Student: The target is flagellar biosynthesis protein FlgN from Erwiniaceae: MMQTLLTTLIKLQDTLNELDAVLAEEIKQLSHAQVNAVALQQLSDIKSSLLATLAWHDEQRKQTEKDLHLQAPYEQQPTLMGHWNRILQSTQKARDMNLQASHLLDIHMKKLQSFSKILNKSAASPGLYTAGGQSENNGKARAYNITI

The starting nanobody is: QVQLVESGGGLVQAGGSLRLSCAASGSTSRINSMGWYRQAPGKQRELVAAITFTGTTKYADSVKGRFTISRGNAKNTVYLQMNSLSVEDTAVYYCAAAFTLNLERLYRVSGIDYWGQGTQVTVSS

This is the structural model for those sequences.
């Protein structure tokens, strides 16, 4: 049972390391002047799979904690506490990277929207664009809330 | 399953150049990185270079500036351009493919999911 919790924490960390690599590639692709939509879609699919895997392992952690009557941060279990602290650090890094990726995507979407606005000579509703202007559903939602 | 086929090995004089090719075939949809490893007689297999499907690269320090890994336009093909070869580069070179995008995992052979059969590179003085 204690070995099961340790194994789960290791799997959480491995999944976060893979997510870090995916987020780094996403940021790199979004930092180009022209985005590669095929590459971004592939990265998004991998990211979604990793987030699902992360959620599954996190649920296993919570269940195993209940079985063992233990709670994060595992102050009486130094080995588990060390793994948990690294997981928290990796989770925060992933949140920061995901936010950076979201910001970069927004820059590209604003450029596309600005070009569309120039081509569209709509004067029908002066305030219409402002009312819905920040929320873009025609772009892909690439950012996820990452919480453990 | 995935098959990796290397080509381009051979004998070359010190200071010369070789270009290795590797093609992956089969169920390749999960391959996110490919690379080259080498094993000299009596030594452990070591990373030479790796590349992701997005073009991000990693090189062993011993080959930086002399070797270049690249992707071909063809599906799941990688090349290794080896310049300024020395006798220390003599080894069997293996093509490798991995599911991971994390190139730091590729310093260890345990990070590789598929291996080629290898191609001999011999550098004479």
């Amino acid at each position: 049972m204690m070995q099961t919790l340790l194994t789960t924490l290791i799997k959480l960390q491995d999944t976060l390391n893979e997510l870090d690599a995916v987020l780094a590639e996403e940021i790199k692709q979004l930092s180009h002047a022209q985005v590669n939509a095929v590459a971004l879609q592939q990265l998004s699919d991998i990211k979604s799979s990793l987030l699902a895997t992360l959620a599954w392992h996190d649920e296993q952690r919570k269940q195993t904690e209940k079985d063992l009557h233990l709670q994060a941060p595992y102050e009486q279990q130094p080995t588990l506490m060390g793994h948990w602290n690294r997981i928290l650090q990796s989770t925060q890094k992933a949140r920061d990277m995901n936010l950076q990726a979201s910001h970069l995507l927004d820059i590209h979407m604003k450029k596309l929207q600005s070009f569309s606005k120039i081509l569209n000579k709509s004067a029908a509703s002066p305030g219409l664009y402002t009312a819905g202007g920040q929320s873009e559903n025609n772009g892909k939602a690439r950012a996820y809330n990452i919480t453990i | 399953q995935v098959q990796l086929v290397e080509s381009g090995g051979g004998l070359v004089q010190a200071g010369g150049s070789l270009r290795l090719s590797c093609a992956a075939s089969g169920s390749t949809s999960r391959i996110n990185s490919m690379g080259w490893y080498r094993q000299a007689p009596g030594k452990q297999r070591e990373l030479v270079a790796a590349i992701t499907f997005t073009g991000t690269t990693k090189y062993a320090d011993s080959v930086k500036g002399r070797f270049t890994i690249s992707r071909g336009n063809a599906k799941n093909t990688v090349y290794l351009q080896m310049n300024s070869l020395s006798v220390e580069d003599t080894a069997v070179y293996y093509c490798a493919a991995a599911f991971t995008l994390n190139l730091e995992r590729l310093y260890r052979v345990s990070g590789i999911d598929y291996w080629g059969q290898g191609t001999q590179v011999t550098v004479s003085s």

Tutor: All structures and binding effects here are inferred by computation, not measured.

Student: Numbering each chain sequentially, the first round changes the binder's asparagine 32 to alanine and threonine 56 to histidine. Asn32 grazes target Ile46; Thr56 hydrogen-bonds to target Glu25 and Lys28. What happens?

Tutor: Computed binding goes down sharply. Ala32 still grazes Ile46, but His56 holds no steady contact. The lost hydrogen bonds are the likelier cause, though neither change is isolated.

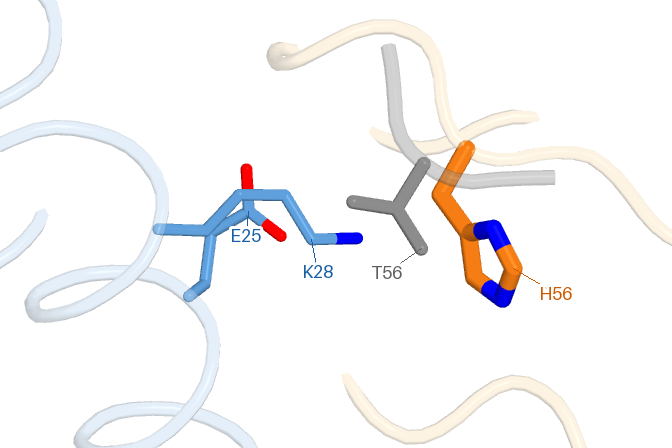
Threonine 56 to histidine near target Glu25 and Lys28, with the old side chain gray, the new orange and target residues blue. Only one of the repeated predictions is pictured each time, with dashes for its possible hydrogen bonds; the discussion ignores those that don't recur across predictions.

Student: What about threonine 100 to serine with glutamate 104 to lysine? Thr100 hydrogen-bonds to target Glu18; Glu104 has no lasting contact.

Tutor: Predicted binding is about the same, so the starting sequence remains the working design. Ser100 keeps the bond, suggesting a hydroxyl suffices, and Lys104 finds no partner.

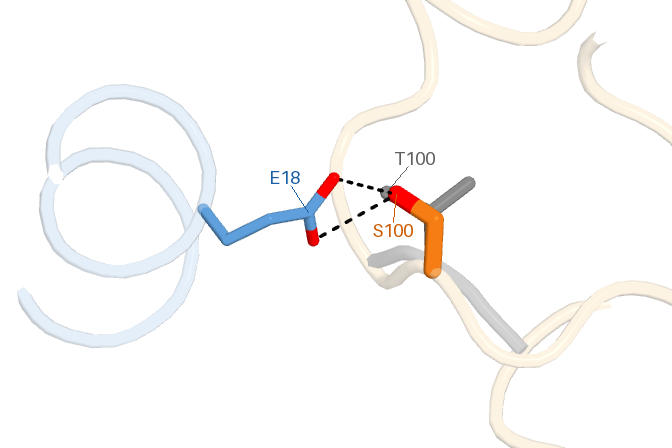
Threonine 100 to serine beside target Glu18.

Student: And phenylalanine 53 to methionine with asparagine 102 to valine? Phe53 rests against target Ala39, Gln42, Leu43 and Ile46, and Asn102 against target Ala21.

Tutor: The calculation strongly disfavors the pair. No reliable binding arrangement emerges, so contacts cannot explain it, though losing the broad aromatic ring may matter.

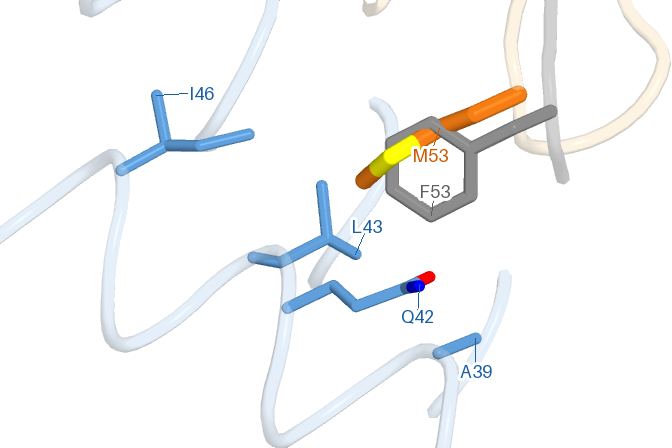
Phenylalanine 53 to methionine near target Ala39, Gln42, Leu43 and Ile46.

Student: Next come threonine 52 to serine and asparagine 102 to aspartate. Thr52 brushes target Glu25, while Asn102 meets target Ala21.

Tutor: These are expected to reduce affinity. Ser52 loses its light touch, Asp102 still meets Ala21, and neighboring contacts shift. A negative charge near target Glu18 may be unwelcome.

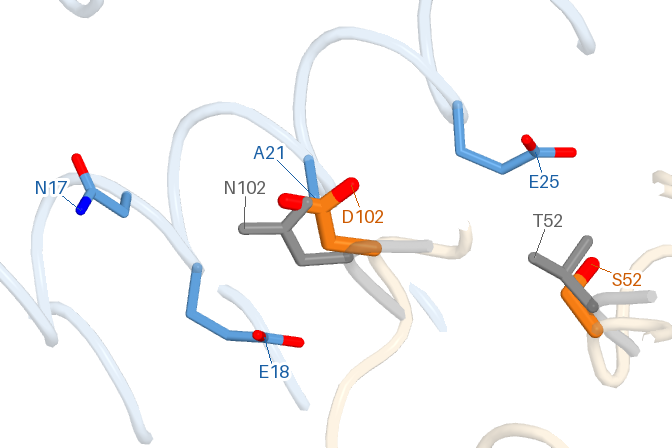
Threonine 52 to serine and asparagine 102 to aspartate near target Glu18, Ala21 and Glu25.

Student: How about asparagine 32 to tyrosine with leucine 101 to isoleucine? Asn32 skims target Ile46; Leu101 lightly touches target Glu18, Ala21, Val22, Leu43 and Ile46.

Tutor: They are predicted to strengthen binding, and both enter the working design. Tyr32 settles against Ile46, and Ile101 against target Ala21, Val22 and Glu25. Snugger packing on these helices probably helps, through either change or both.

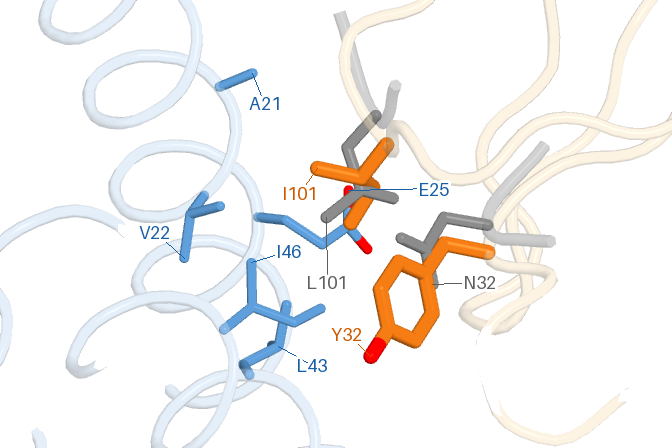
Asparagine 32 to tyrosine and leucine 101 to isoleucine near target Ala21, Val22, Glu25 and Ile46.

Student: Now take threonine 100 to serine with tyrosine 107 to serine. Thr100 bonds to target Glu18, and Tyr107 has no persistent target contact.

Tutor: The pair is superior by the score, and both are kept. Ser100 retains the hydrogen bond while Ser107 stays unengaged, so the contacts leave this gain unexplained.

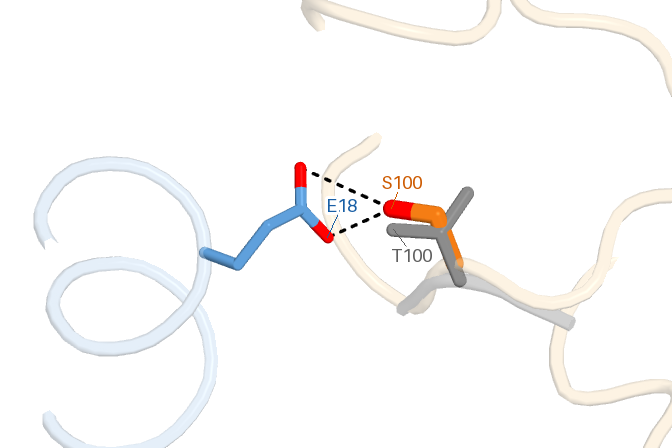
Threonine 100 to serine next to target Glu18.

Student: What follows from threonine 56 to lysine and isoleucine 101 to phenylalanine? Thr56 bonds to target Glu25 and Lys28; Ile101 lies against target Ala21, Val22 and Glu25.

Tutor: Computed binding drops steeply. Lys56 loses both bonds and may be repelled by Lys28. Phe101 additionally reaches target Leu43, but binder Asn102 loses the working design's hydrogen bond to target Glu18, perhaps because the ring displaces the loop.

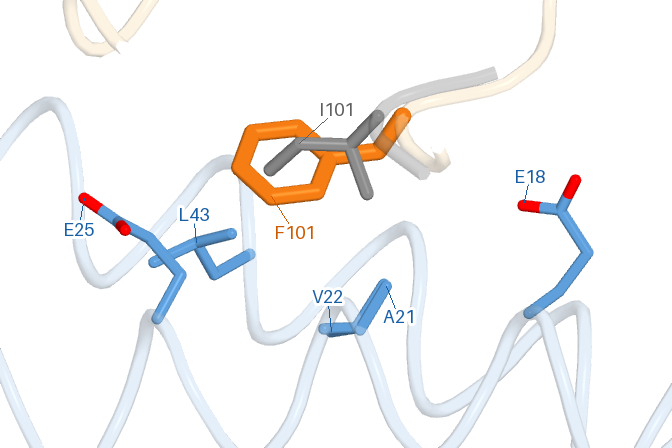
Isoleucine 101 to phenylalanine near target Glu18, Ala21, Val22, Glu25 and Leu43.

Student: And threonine 54 to lysine with threonine 56 to arginine? Both threonines hydrogen-bond to target Glu25, and Thr56 also to target Lys28.

Tutor: This is heavily disfavored by the calculation, and the binder cannot be placed with confidence. Positive charges might seem suited to a glutamate, but these long side chains plausibly overshoot where short hydroxyl-bearing ones fit.

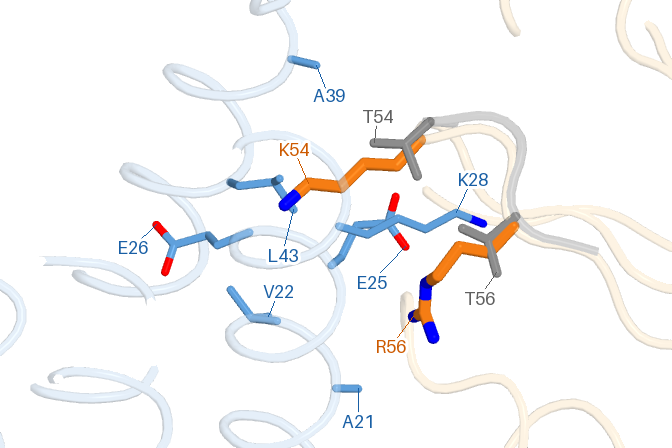
Threonine 54 to lysine and threonine 56 to arginine, overlaid on the earlier pose near target Glu25 and Lys28.

Student: What of tyrosine 32 to phenylalanine with threonine 56 to serine? Tyr32 leans on target Ile46, and Thr56 bridges target Glu25 and Lys28.

Tutor: Expected affinity hardly moves, and neither is adopted. All those contacts persist, suggesting that the hydroxyl of Tyr32 and the methyl of Thr56 are dispensable.

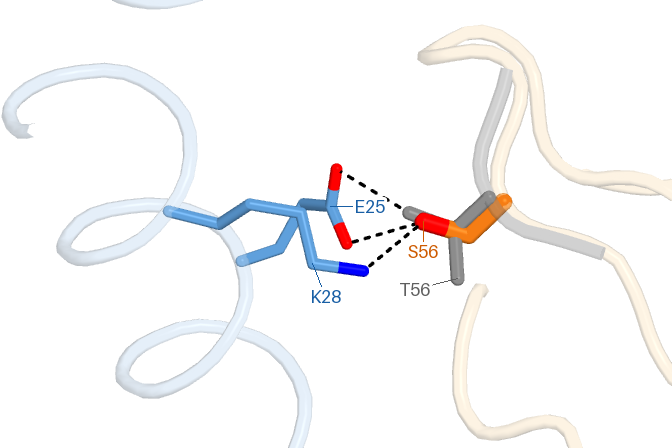
Threonine 56 to serine beside target Glu25 and Lys28.

Student: This round has threonine 56 to valine and isoleucine 101 to leucine. Thr56 bonds to target Glu25 and Lys28; Ile101 covers target Ala21, Val22 and Glu25.

Tutor: The variant is far inferior by the score. Val56, lacking a hydroxyl, merely grazes its partners. Leu101 packs against Val22 alone, and binder Asn102 loses target Glu18 and Ala21. Either change could be responsible.

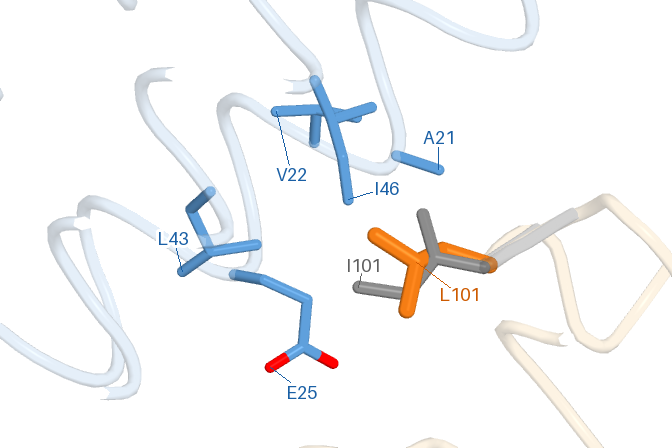
Isoleucine 101 to leucine near target Ala21, Val22 and Glu25.

Student: What does threonine 54 to valine do alone? Thr54 both hydrogen-bonds to and rests against target Glu25.

Tutor: It is predicted to weaken binding. Val54 touches target Glu25 and Gln29 but makes no hydrogen bond. Since valine is nearly threonine's shape, the missing hydroxyl is the likely reason.

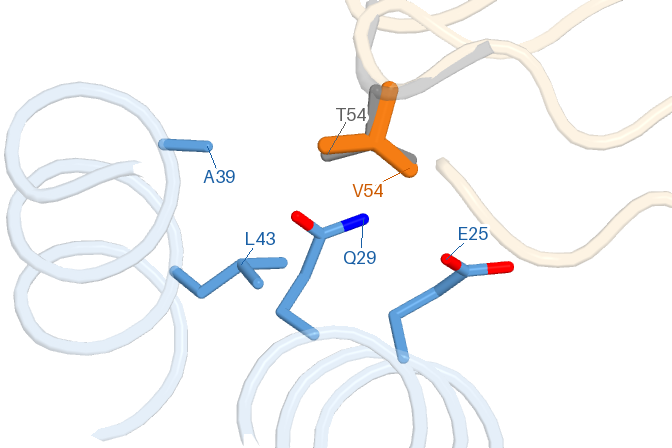
Threonine 54 to valine near target Glu25 and Gln29.

Student: And asparagine 102 to methionine? Asn102 hydrogen-bonds to target Glu18 and sits against target Ala21.

Tutor: Computed binding goes down substantially. Met102 contacts target Asn17 and Ala21, but cannot donate a hydrogen bond to Glu18. Nonpolar packing apparently does not replace the amide.

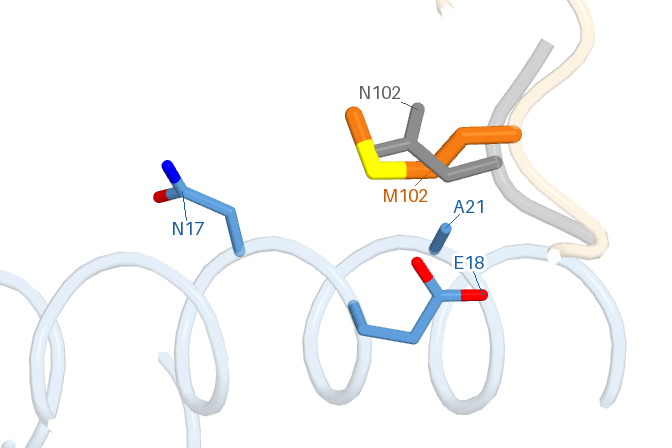
Asparagine 102 to methionine near target Asn17, Glu18 and Ala21.

Student: How does threonine 56 to asparagine fare, given Thr56's bonds to target Glu25 and Lys28?

Tutor: It is expected to enhance affinity and joins the working design. Asn56 keeps both partners, so the contacts alone do not explain the gain. Its amide can donate to glutamate and accept from lysine, possibly with better geometry.

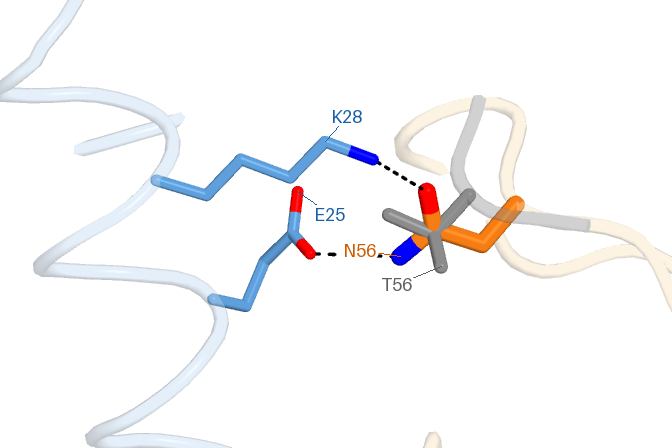
Threonine 56 to asparagine beside target Glu25 and Lys28.

Student: What about isoleucine 101 to valine? Ile101 spans target Ala21, Val22 and Glu25.

Tutor: The calculation disfavors it. Val101 keeps Ala21 and Val22 but loses Glu25, probably because it is one carbon shorter.

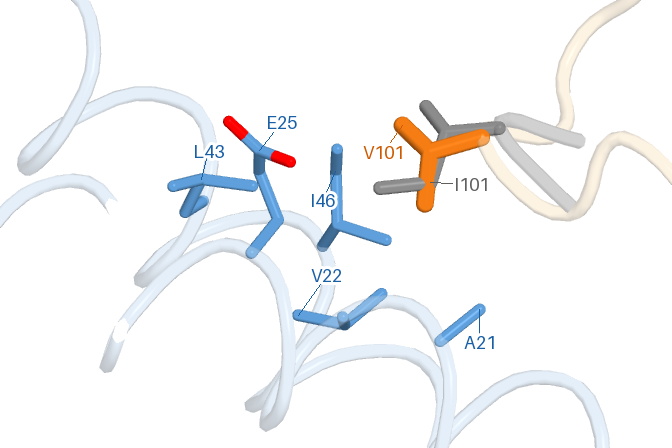
Isoleucine 101 to valine near target Ala21, Val22 and Glu25.

Student: And phenylalanine 53 to serine with threonine 54 to asparagine? Phe53 covers target Ala39, Gln42, Leu43 and Ile46; Thr54 bonds to target Glu25.

Tutor: Together they are predicted to weaken binding greatly. There is no trustworthy model of the complex to inspect, but a small polar serine would presumably leave that largely hydrophobic patch uncovered.

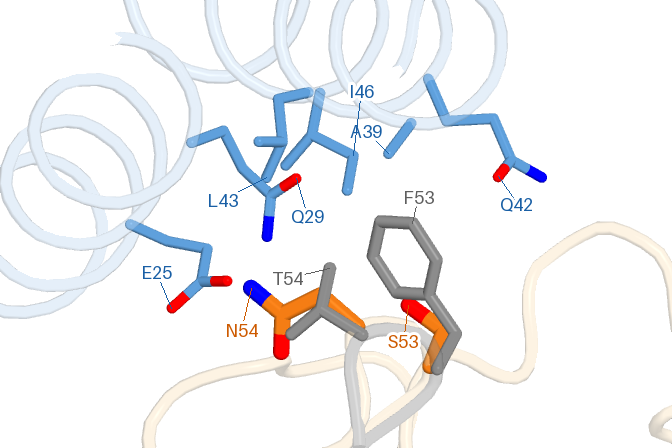
Phenylalanine 53 to serine and threonine 54 to asparagine, overlaid on the earlier pose near target Glu25, Ala39, Gln42, Leu43 and Ile46.

Student: What about isoleucine 101 to leucine by itself, again starting from contacts with target Ala21, Val22 and Glu25?

Tutor: Expected affinity falls sharply. Leu101 gains a backbone hydrogen bond to target Glu18 but packs only against Val22, and binder Asn102 loses its own Glu18 bond. These isomers differ in branching, so shape seems decisive. This change alone could account for the earlier loss alongside Val56.

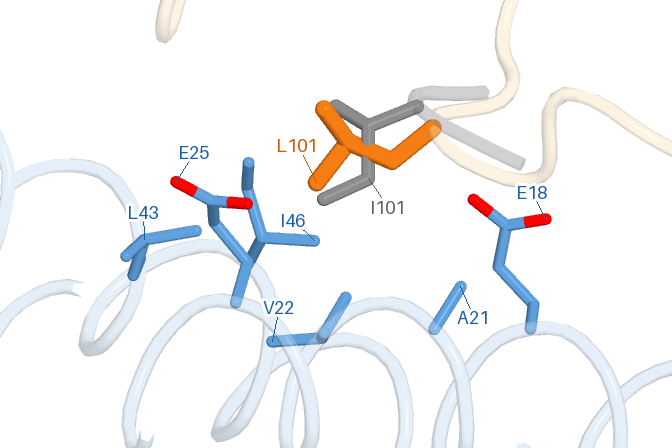
Isoleucine 101 to leucine near target Glu18, Ala21, Val22 and Glu25.

Student: And phenylalanine 53 to valine with asparagine 56 to histidine? Phe53 lies across target Ala39, Gln42, Leu43 and Ile46; Asn56 bonds to target Glu25 and Lys28.

Tutor: By the score, this is markedly inferior. Val53 only brushes Gln42, and His56 touches Lys28 without either hydrogen bond. Other contacts rearrange: at target Glu18, binder Arg105 gains a salt bridge while binder Asn102 loses its bond. Both changes plausibly contribute.

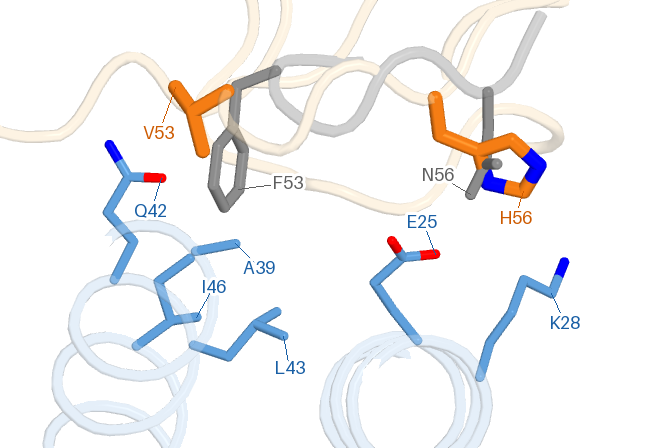
Phenylalanine 53 to valine and asparagine 56 to histidine near target Glu25, Lys28, Gln42 and Ile46.

Student: Which design comes out best overall?

Tutor: The one carrying Tyr32, Asn56, Ser100, Ile101 and Ser107. It is far superior to the start by the score, with a confidently predicted interface: QVQLVESGGGLVQAGGSLRLSCAASGSTSRIYSMGWYRQAPGKQRELVAAITFTGNTKYADSVKGRFTISRGNAKNTVYLQMNSLSVEDTAVYYCAAAFSINLERLSRVSGIDYWGQGTQVTVSS

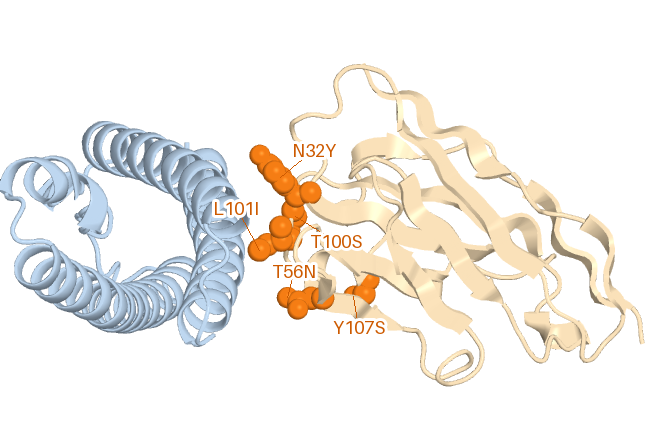
The final complex, with the target pale blue, the binder pale orange and side chains differing from the start as orange spheres.

Student: So what does this target want from a binder?

Tutor: The predictions favor close packing on its helices, flanked by short, neutral hydrogen-bonding groups. For packing, they favor isoleucine at binder position 101 against target Ala21, Val22 and Glu25, and phenylalanine at 53 across target Ala39, Gln42, Leu43 and Ile46. An aromatic ring at 32 may help at target Ile46, though neither 32 nor 53 is ever changed alone.

For hydrogen bonds, they favor Thr54 facing target Glu25, asparagine at 56 bridging target Glu25 and Lys28, with threonine or serine workable, and Asn102 plus serine or threonine at 100 facing target Glu18.

They disfavor leucine or valine at 101 and nonpolar replacements at 54 and 102. On the less certain evidence of paired changes, they also disfavor removing the ring at 53, phenylalanine at 101, aspartate at 102, and bulky or positively charged side chains at 54 and 56.